The target is an HPt domain-containing protein from Flavobacteriales.

Target sequence: MEKLYTRKNLEVIANGDDSFVKLMLETFYSSCRKAMEEVKEALVSEDFETIGKIAHKIKPSVDTVAPALSESVRKVEAIPDNNDVELVQLFVESLSATLDQLQTDLG

Starting nanobody, numbered sequentially along the chain: QVQLAESGGGLVQPGGSLRLSCSASGGDLDFDAMGWYRQAPGKQRELVASILLDLSGKTNYADSVKGRFTISRDNVEKRVYLEMNNLKPEDTAVYYCNAVLYLKQYWGQGTQVTVSS

In silico complex, binder last:
């Protein structure tokens, strides 16, 4: 089964503290689930500025835990300049799949 | 900019109790989690307790403190607490408040807890 997220960057920071890695993954799940819901709401209201700001806030987290989405989150960050709604929808779908896998693995 | 301030540390006899408090001010206070770490002289800083600040309120504890320490949040005051009961000499350390927002960590200055007869 293909992994959509990685523990490796957190493990380097944690220096053997698995409780730290688990905590950071739990916070990633919680914050990105919230961010995803806010993006969905902003998309309904066509608030692309807010979508870009949300993407900007989560970008370092995505780079750390889900680097496969690093290009996608940057495209979403730039959404106020181009209004490409499909990029936002693709990102939300990809992030949702990543978070679902993470939730299963965390128990 | 975010600032965390601990209070409630001090000297206590074995078997005693203390309550640590952490308040946050400045910046964006919509944290994902808060927690307590401790560092004894010559040892690595270790996670003592954490609480997720989402609707779950999930808590985690180091094995060495389970059943003796309780972390909690006051949603109105934007504070977190650590209730420490049945304190032991090995609990002696500087205790640090920690907060996490999008994997960025914020730290308090620390409060000394000393458990000695």
């Amino acid at each position: 089964m293909e992994k959509l997220y990685t523990r490796k960057n957190l493990e380097v920071i944690a220096n053997g503290d698995d409780s730290f890695v688990k905590l950071m993954l739990e916070t990633f799940y919680s914050s990105c689930r919230k961010a995803m819901e806010e993006v969905k709401e902003a998309l309904v209201s066509e608030d692309f500025e807010t979508i870009g700001k949300i993407a900007h806030k989560i970008k370092p987290s995505v780079d750390t835990v889900a680097p496969a989405l690093s290009e996608s989150v940057r495209k979403v960050e730039a959404i106020p300049d181009n209004n490409d709604v499909e990029l936002v929808q693709l990102f939300v779908e990809s992030l949702s799949a990543t978070l679902d896998q993470l939730q299963t693995d965390l128990g | 900019q975010v600032q965390l301030a601990e209070s409630g540390g001090g000297l206590v006899q074995p078997g005693g109790s203390l309550r640590l408090s952490c308040s946050a001010s400045g910046g964006d206070l919509d944290f994902d989690a808060m927690g307590w770490y401790r560092q004894a002289p010559g040892k690595q800083r270790e996670l003592v307790a954490s609480i997720l600040l989402d609707l779950s309120g999930k808590t985690n504890y180091a094995d060495s403190v389970k059943g003796r320490f309780t972390i909690s949040r006051d949603n109105v005051e934007k504070r977190v607490y650590l209730e420490m009961n049945n304190l032991k000499p090995e609990d002696t350390a500087v205790y640090y408040c920690n907060a996490v927002l999008y994997l960025k960590q914020y730290w308090g200055q620390g409060t000394q807890v000393t458990v000695s007869s």

All structures and outcomes described here are computed predictions of the binding interface, not measurements.

The first variant carries Leu52Asn in the nanobody's CDR2 and scores far below the starting design, which remains the reference. Leucine rests against the target's Glu26, whereas asparagine only grazes Leu23, Glu26 and Thr27. A polar amide is probably a poor substitute for a hydrocarbon surface when it finds no hydrogen-bond partner.

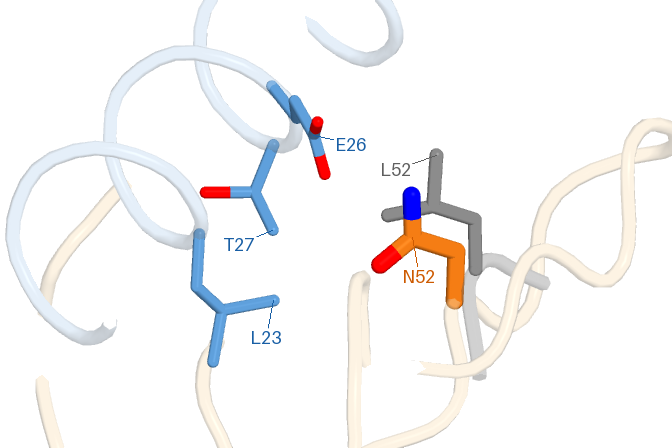
Leu52Asn beside the target's Leu23, Glu26 and Thr27, with the old side chain gray, the new one orange and target residues blue, as in all the close-ups. In every panel, a dashed line is a polar contact in that particular model; the description keeps to bonds found in a majority of the models.

With Tyr102Gln, in CDR3, predicted affinity rises. Tyrosine lies against the target's Ser31, Lys57 and Ile58 and makes a backbone hydrogen bond with Ser61. Glutamine keeps the contact with Lys57 and Ile58 and hydrogen-bonds to both serines, so its flexible amide seems well matched to this partly polar site. The nanobody's Lys58 also no longer sits near the like charge of the target's Lys22. This variant becomes the reference.

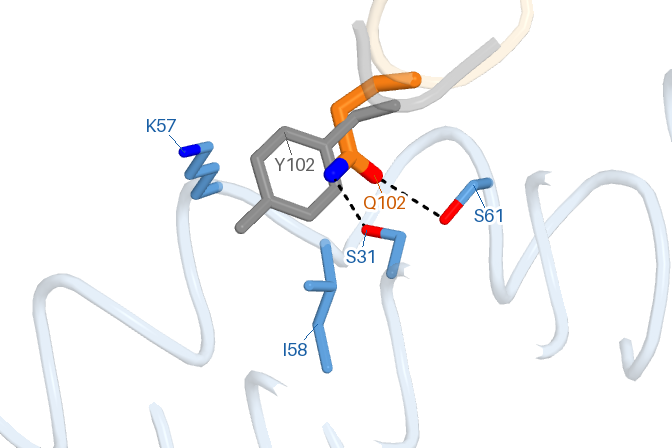
Tyr102Gln among the target's Ser31, Lys57, Ile58 and Ser61.

Val100Ile, also in CDR3, is predicted to bind more tightly and is carried forward. Valine meets the target's Met24 and Thr27; isoleucine, longer by one carbon, reaches Leu23 as well. The nanobody's Gln105 gains contact with Met24 too. The likely benefit is fuller coverage of a largely hydrophobic helical face.

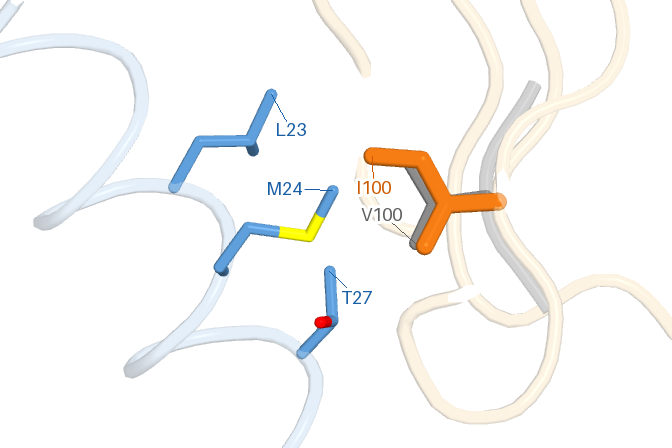
Val100Ile with the target's Leu23, Met24 and Thr27.

The next variant combines Ser50Met, Leu52Ile and Asp54Tyr in CDR2 and is a better predicted binder. Methionine, like serine, touches the target's Leu23. Isoleucine settles against Thr27, where the reference's leucine only brushes Leu23 and Thr27. Tyrosine gives up aspartate's hydrogen bond to Ser30 but lies along Ser30, Arg33 and Lys34, whose long basic side chains can support a ring. Meanwhile the nanobody's Asp32 trades contact with Thr27 for a hydrogen bond to Ser31. All three changes are kept, and none can be credited alone.

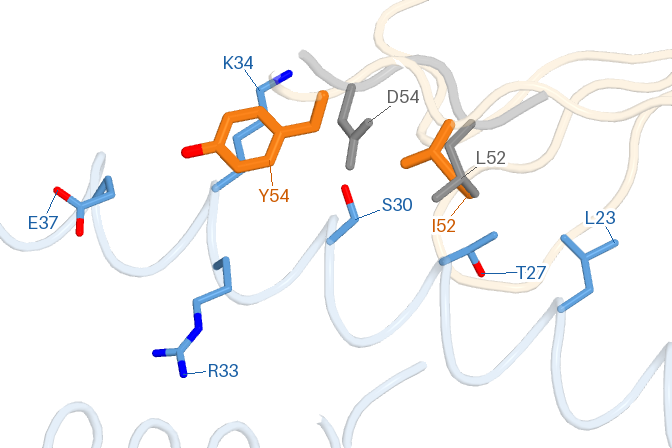
Asp54Tyr and Leu52Ile with the target's Leu23, Thr27, Ser30, Arg33, Lys34 and Glu37.

Ile100Tyr scores far below the reference. Isoleucine fits against the target's Leu23, Met24 and Thr27, but with tyrosine the complex cannot be modelled reliably. There are no new contacts to interpret, though the ring may simply be too bulky.

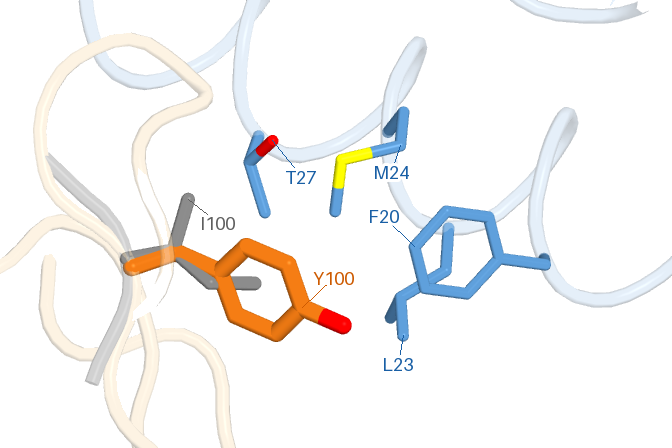
Ile100Tyr near the target's Phe20, Leu23, Met24 and Thr27.

For Leu103Tyr, in CDR3, predicted affinity falls steeply. Leucine nestles against the target's Met24, Ser61 and Thr64, while the tyrosine variant has no dependable binding arrangement. A rigid ring tipped with a hydroxyl is plausibly hard to accommodate here.

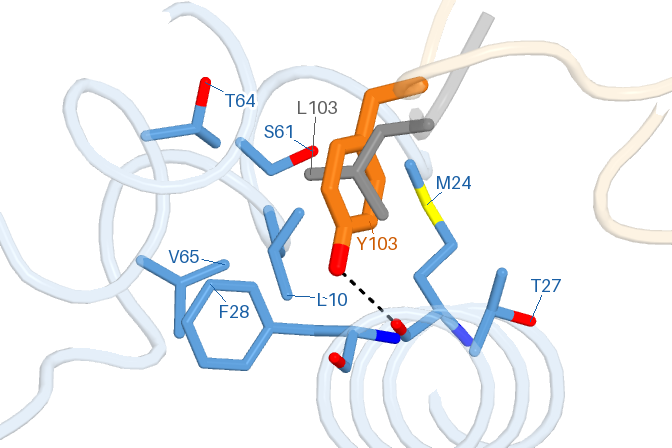
Leu103Tyr with the target's Leu10, Met24, Thr27, Phe28, Ser61, Thr64 and Val65.

Leu55Pro, in CDR2, scores above the reference and replaces it. Neither residue makes lasting contact with the target, but the neighbors adjust: Ile52 now leans on the target's Glu26, and Tyr54 exchanges its packing with Ser30 for a backbone hydrogen bond to it. Proline restricts the backbone, so it may help indirectly by holding the loop in a favorable shape.

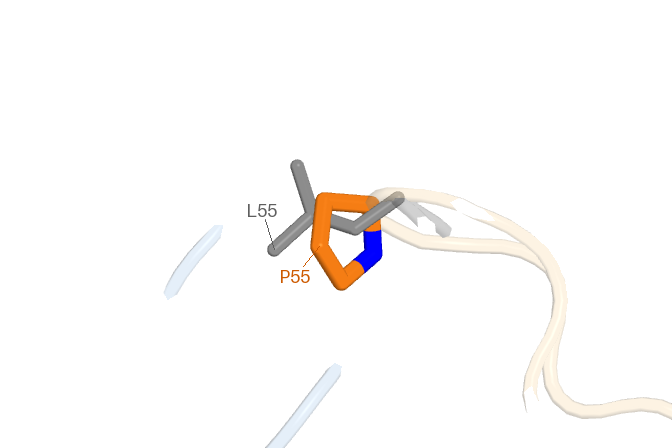
Leu55Pro, with no target residue close enough to be drawn.

Gln102Tyr restores the original residue and gives a poorer predicted binder. The ring touches the target's Ser31, Lys57 and Ile58 but forms neither of glutamine's hydrogen bonds to Ser31 and Ser61. In CDR1, Asp32 also loses its hydrogen bond to Ser31, and Asp30 loses a salt bridge that the reference makes with Lys57. Glutamine, which stays, thus appears to support a wider polar network.

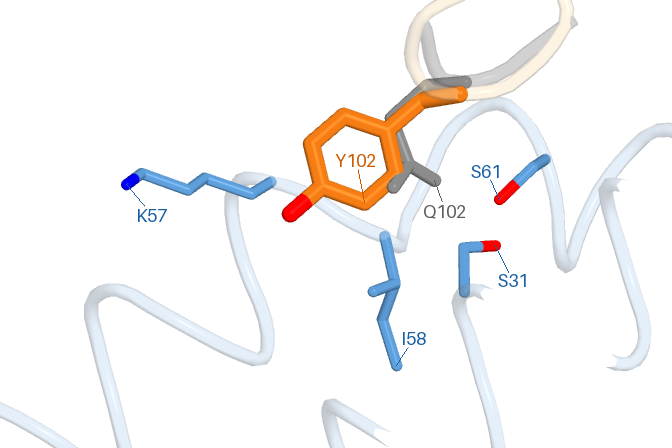
Gln102Tyr with the target's Ser31, Lys57, Ile58 and Ser61.

Leu103Phe is predicted to bind more weakly than the reference. Phenylalanine retains leucine's contacts with the target's Met24, Ser61 and Thr64 and extends to Leu10, Phe28 and Val65. However, the nanobody's Asp32 loses its packing with Ser31, and Gln105 parts from Met24. The ring seems to reach further at the expense of the fit around it, so touching more of the target is no guarantee of a gain.

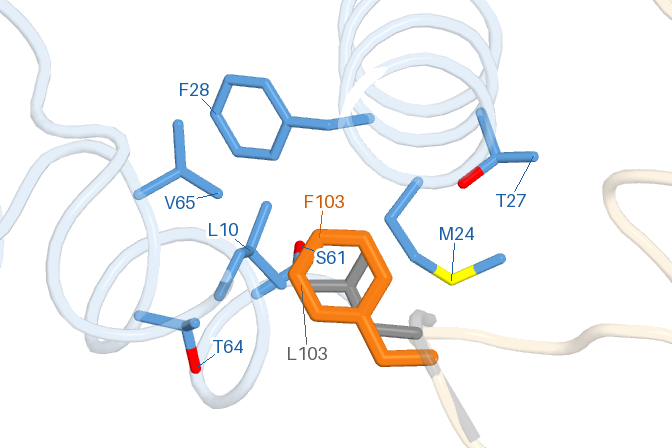
Leu103Phe with the target's Leu10, Met24, Thr27, Phe28, Ser61, Thr64 and Val65.

Leu103His makes a much poorer predicted binder. Histidine stays against the target's Met24 and Ser61 and hydrogen-bonds to the Met24 backbone, but lacks leucine's contact with Thr64. The nanobody's Asp32 leaves Ser31 for Thr27, losing its hydrogen bond. All the rings tried at position 103 fare worse than leucine, the polar ones most of all, which suggests a site selective for both shape and hydrophobicity.

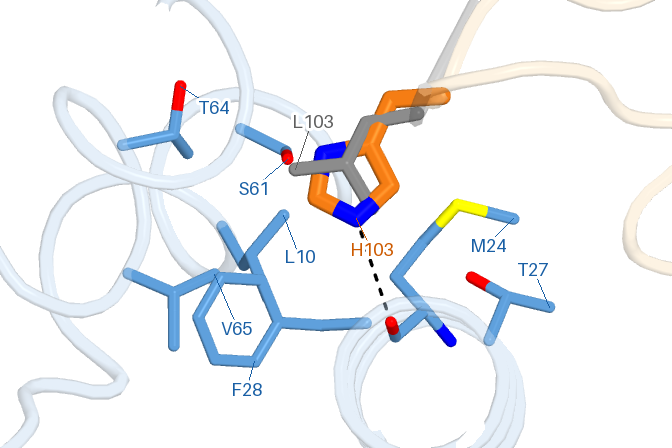
Leu103His with the target's Leu10, Met24, Thr27, Phe28, Ser61, Thr64 and Val65.

Predicted affinity falls with Asp30Leu, in CDR1. Aspartate forms salt bridges with the target's Lys34 and Lys57, and leucine finds no consistent contact to replace them. Losing the negative charge beside these lysines is the probable cause.

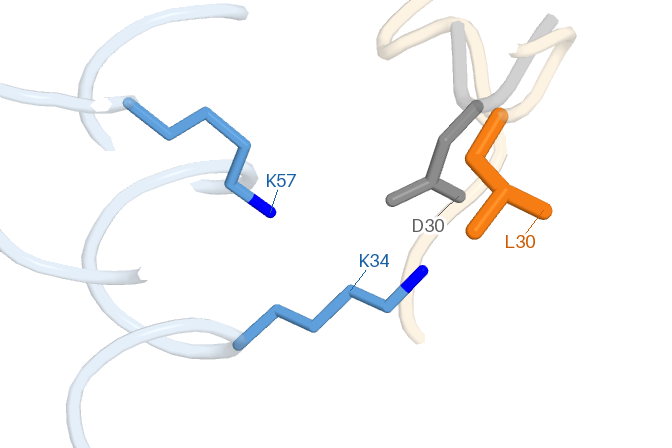
Asp30Leu with the target's Lys34 and Lys57.

Asp32Arg, in the same loop, scores far below the reference. Aspartate sits against the target's Ser31 and hydrogen-bonds to it; with arginine, the prediction fails to place the nanobody with any certainty. The change both lengthens the side chain and reverses its charge near a lysine-bearing surface, and either could be responsible.

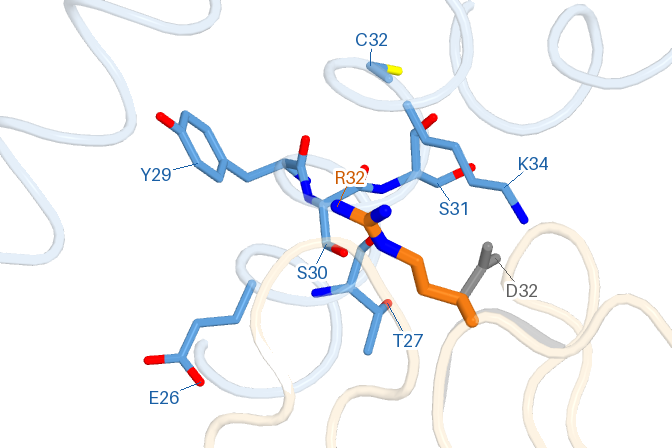
Asp32Arg laid onto the reference's pose, with the target's Glu26, Thr27, Tyr29, Ser30, Ser31, Cys32 and Lys34.

Asp28Glu, also in CDR1, scores about level with the reference and is not adopted. Aspartate just skims the target's Lys57, and glutamate has no persistent partner. The position appears too peripheral for the length of its acidic side chain to matter.

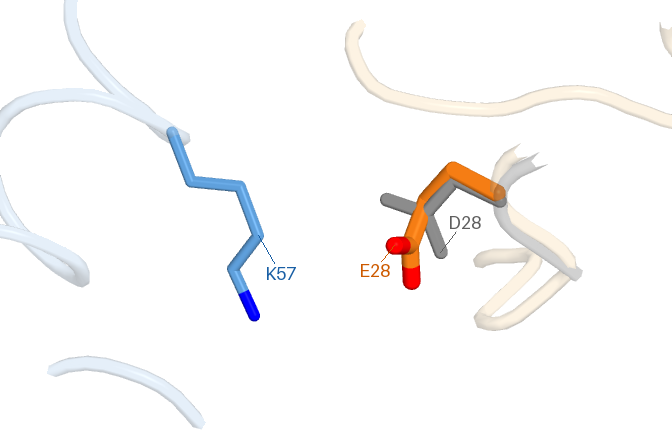
Asp28Glu near the target's Lys57.

The Ile100Leu variant is predicted to bind more weakly. Of isoleucine's partners on the target, leucine keeps Leu23 but loses Met24 and Thr27. The nanobody's Gln105 also loses Met24, although Ile52 gains Thr27. Since the two side chains are isomers, shape is the likely explanation: branching next to the backbone, as in valine and isoleucine, seems to suit this surface.

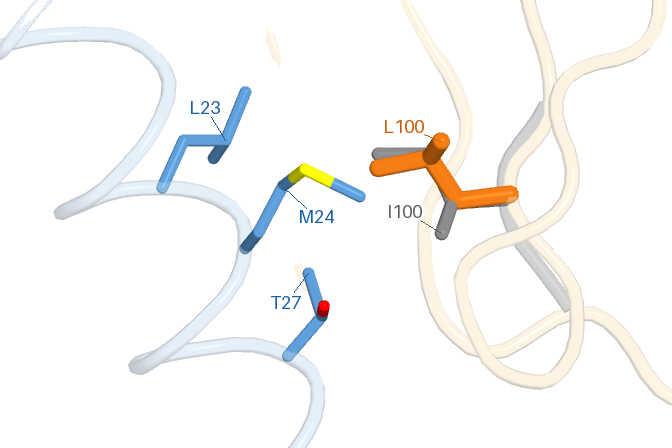
Ile100Leu with the target's Leu23, Met24 and Thr27.

With Asp32Leu, predicted affinity falls sharply. In place of aspartate's hydrogen bond to the target's Ser31, leucine meets Phe20, Leu23 and Met24, and the nanobody shifts on the target. Its Leu47, Ile52 and Lys58 find new partners in Asn15, Phe20 and Ser19, respectively, but its Asp30 loses the lysine salt bridges and its Met50 leaves Leu23. Aspartate may therefore help hold the whole interface in register.

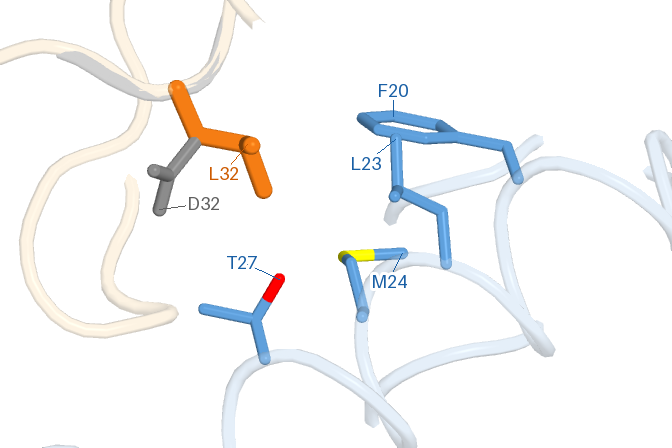
Asp32Leu with the target's Phe20, Leu23, Met24 and Thr27, the old binder laid onto the new pose.

Asp32Glu gives a poorer predicted binder. Glutamate touches and hydrogen-bonds to the target's Ser31 just as aspartate does, so the contacts do not explain the difference. It costs less than arginine or leucine, consistent with a preference for an acid, ideally a short one.

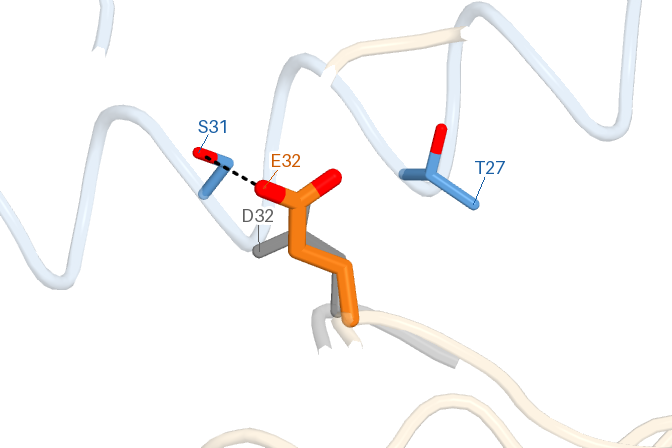
Asp32Glu with the target's Thr27 and Ser31.

The best design overall carries Ser50Met, Leu52Ile, Asp54Tyr, Leu55Pro, Val100Ile and Tyr102Gln. It scores far above the starting nanobody, and its interface is modelled with confidence.

Final sequence: QVQLAESGGGLVQPGGSLRLSCSASGGDLDFDAMGWYRQAPGKQRELVAMIILYPSGKTNYADSVKGRFTISRDNVEKRVYLEMNNLKPEDTAVYYCNAILQLKQYWGQGTQVTVSS

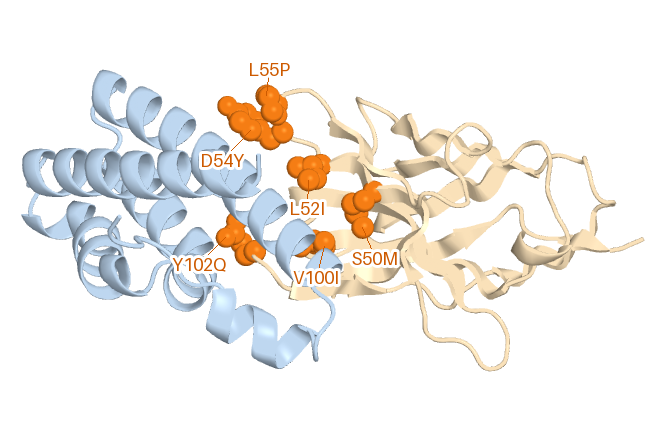
The whole final complex, with the target pale blue, the nanobody pale orange and the side chains that differ from the start as orange spheres.

The predictions favor a binder that covers this target's hydrophobic patch with well-fitted aliphatic side chains and meets the neighboring serines and lysines with polar ones. In CDR3, that means isoleucine at position 100 against the target's Leu23, Met24 and Thr27, leucine at 103 against Met24, Ser61 and Thr64, and glutamine at 102 to hydrogen-bond with Ser31 and Ser61. In CDR1, they favor aspartate at 30 for the target's Lys34 and Lys57, and at 32 for Ser31. In CDR2, they favor a nonpolar residue at 52 and proline at 55, with Met50 and Tyr54 supported only as part of a combined change. The nanobody's Lys58 retains a salt bridge to the target's Glu26, though its value is untested.

The changes to avoid, by these predictions, are rings at 103, tyrosine at 100 or 102, leucine at 100, asparagine at 52, loss of the charge at 30, and a longer, basic or hydrophobic side chain at 32. Extra bulk appears to help only where it leaves the surrounding fit and the polar network intact.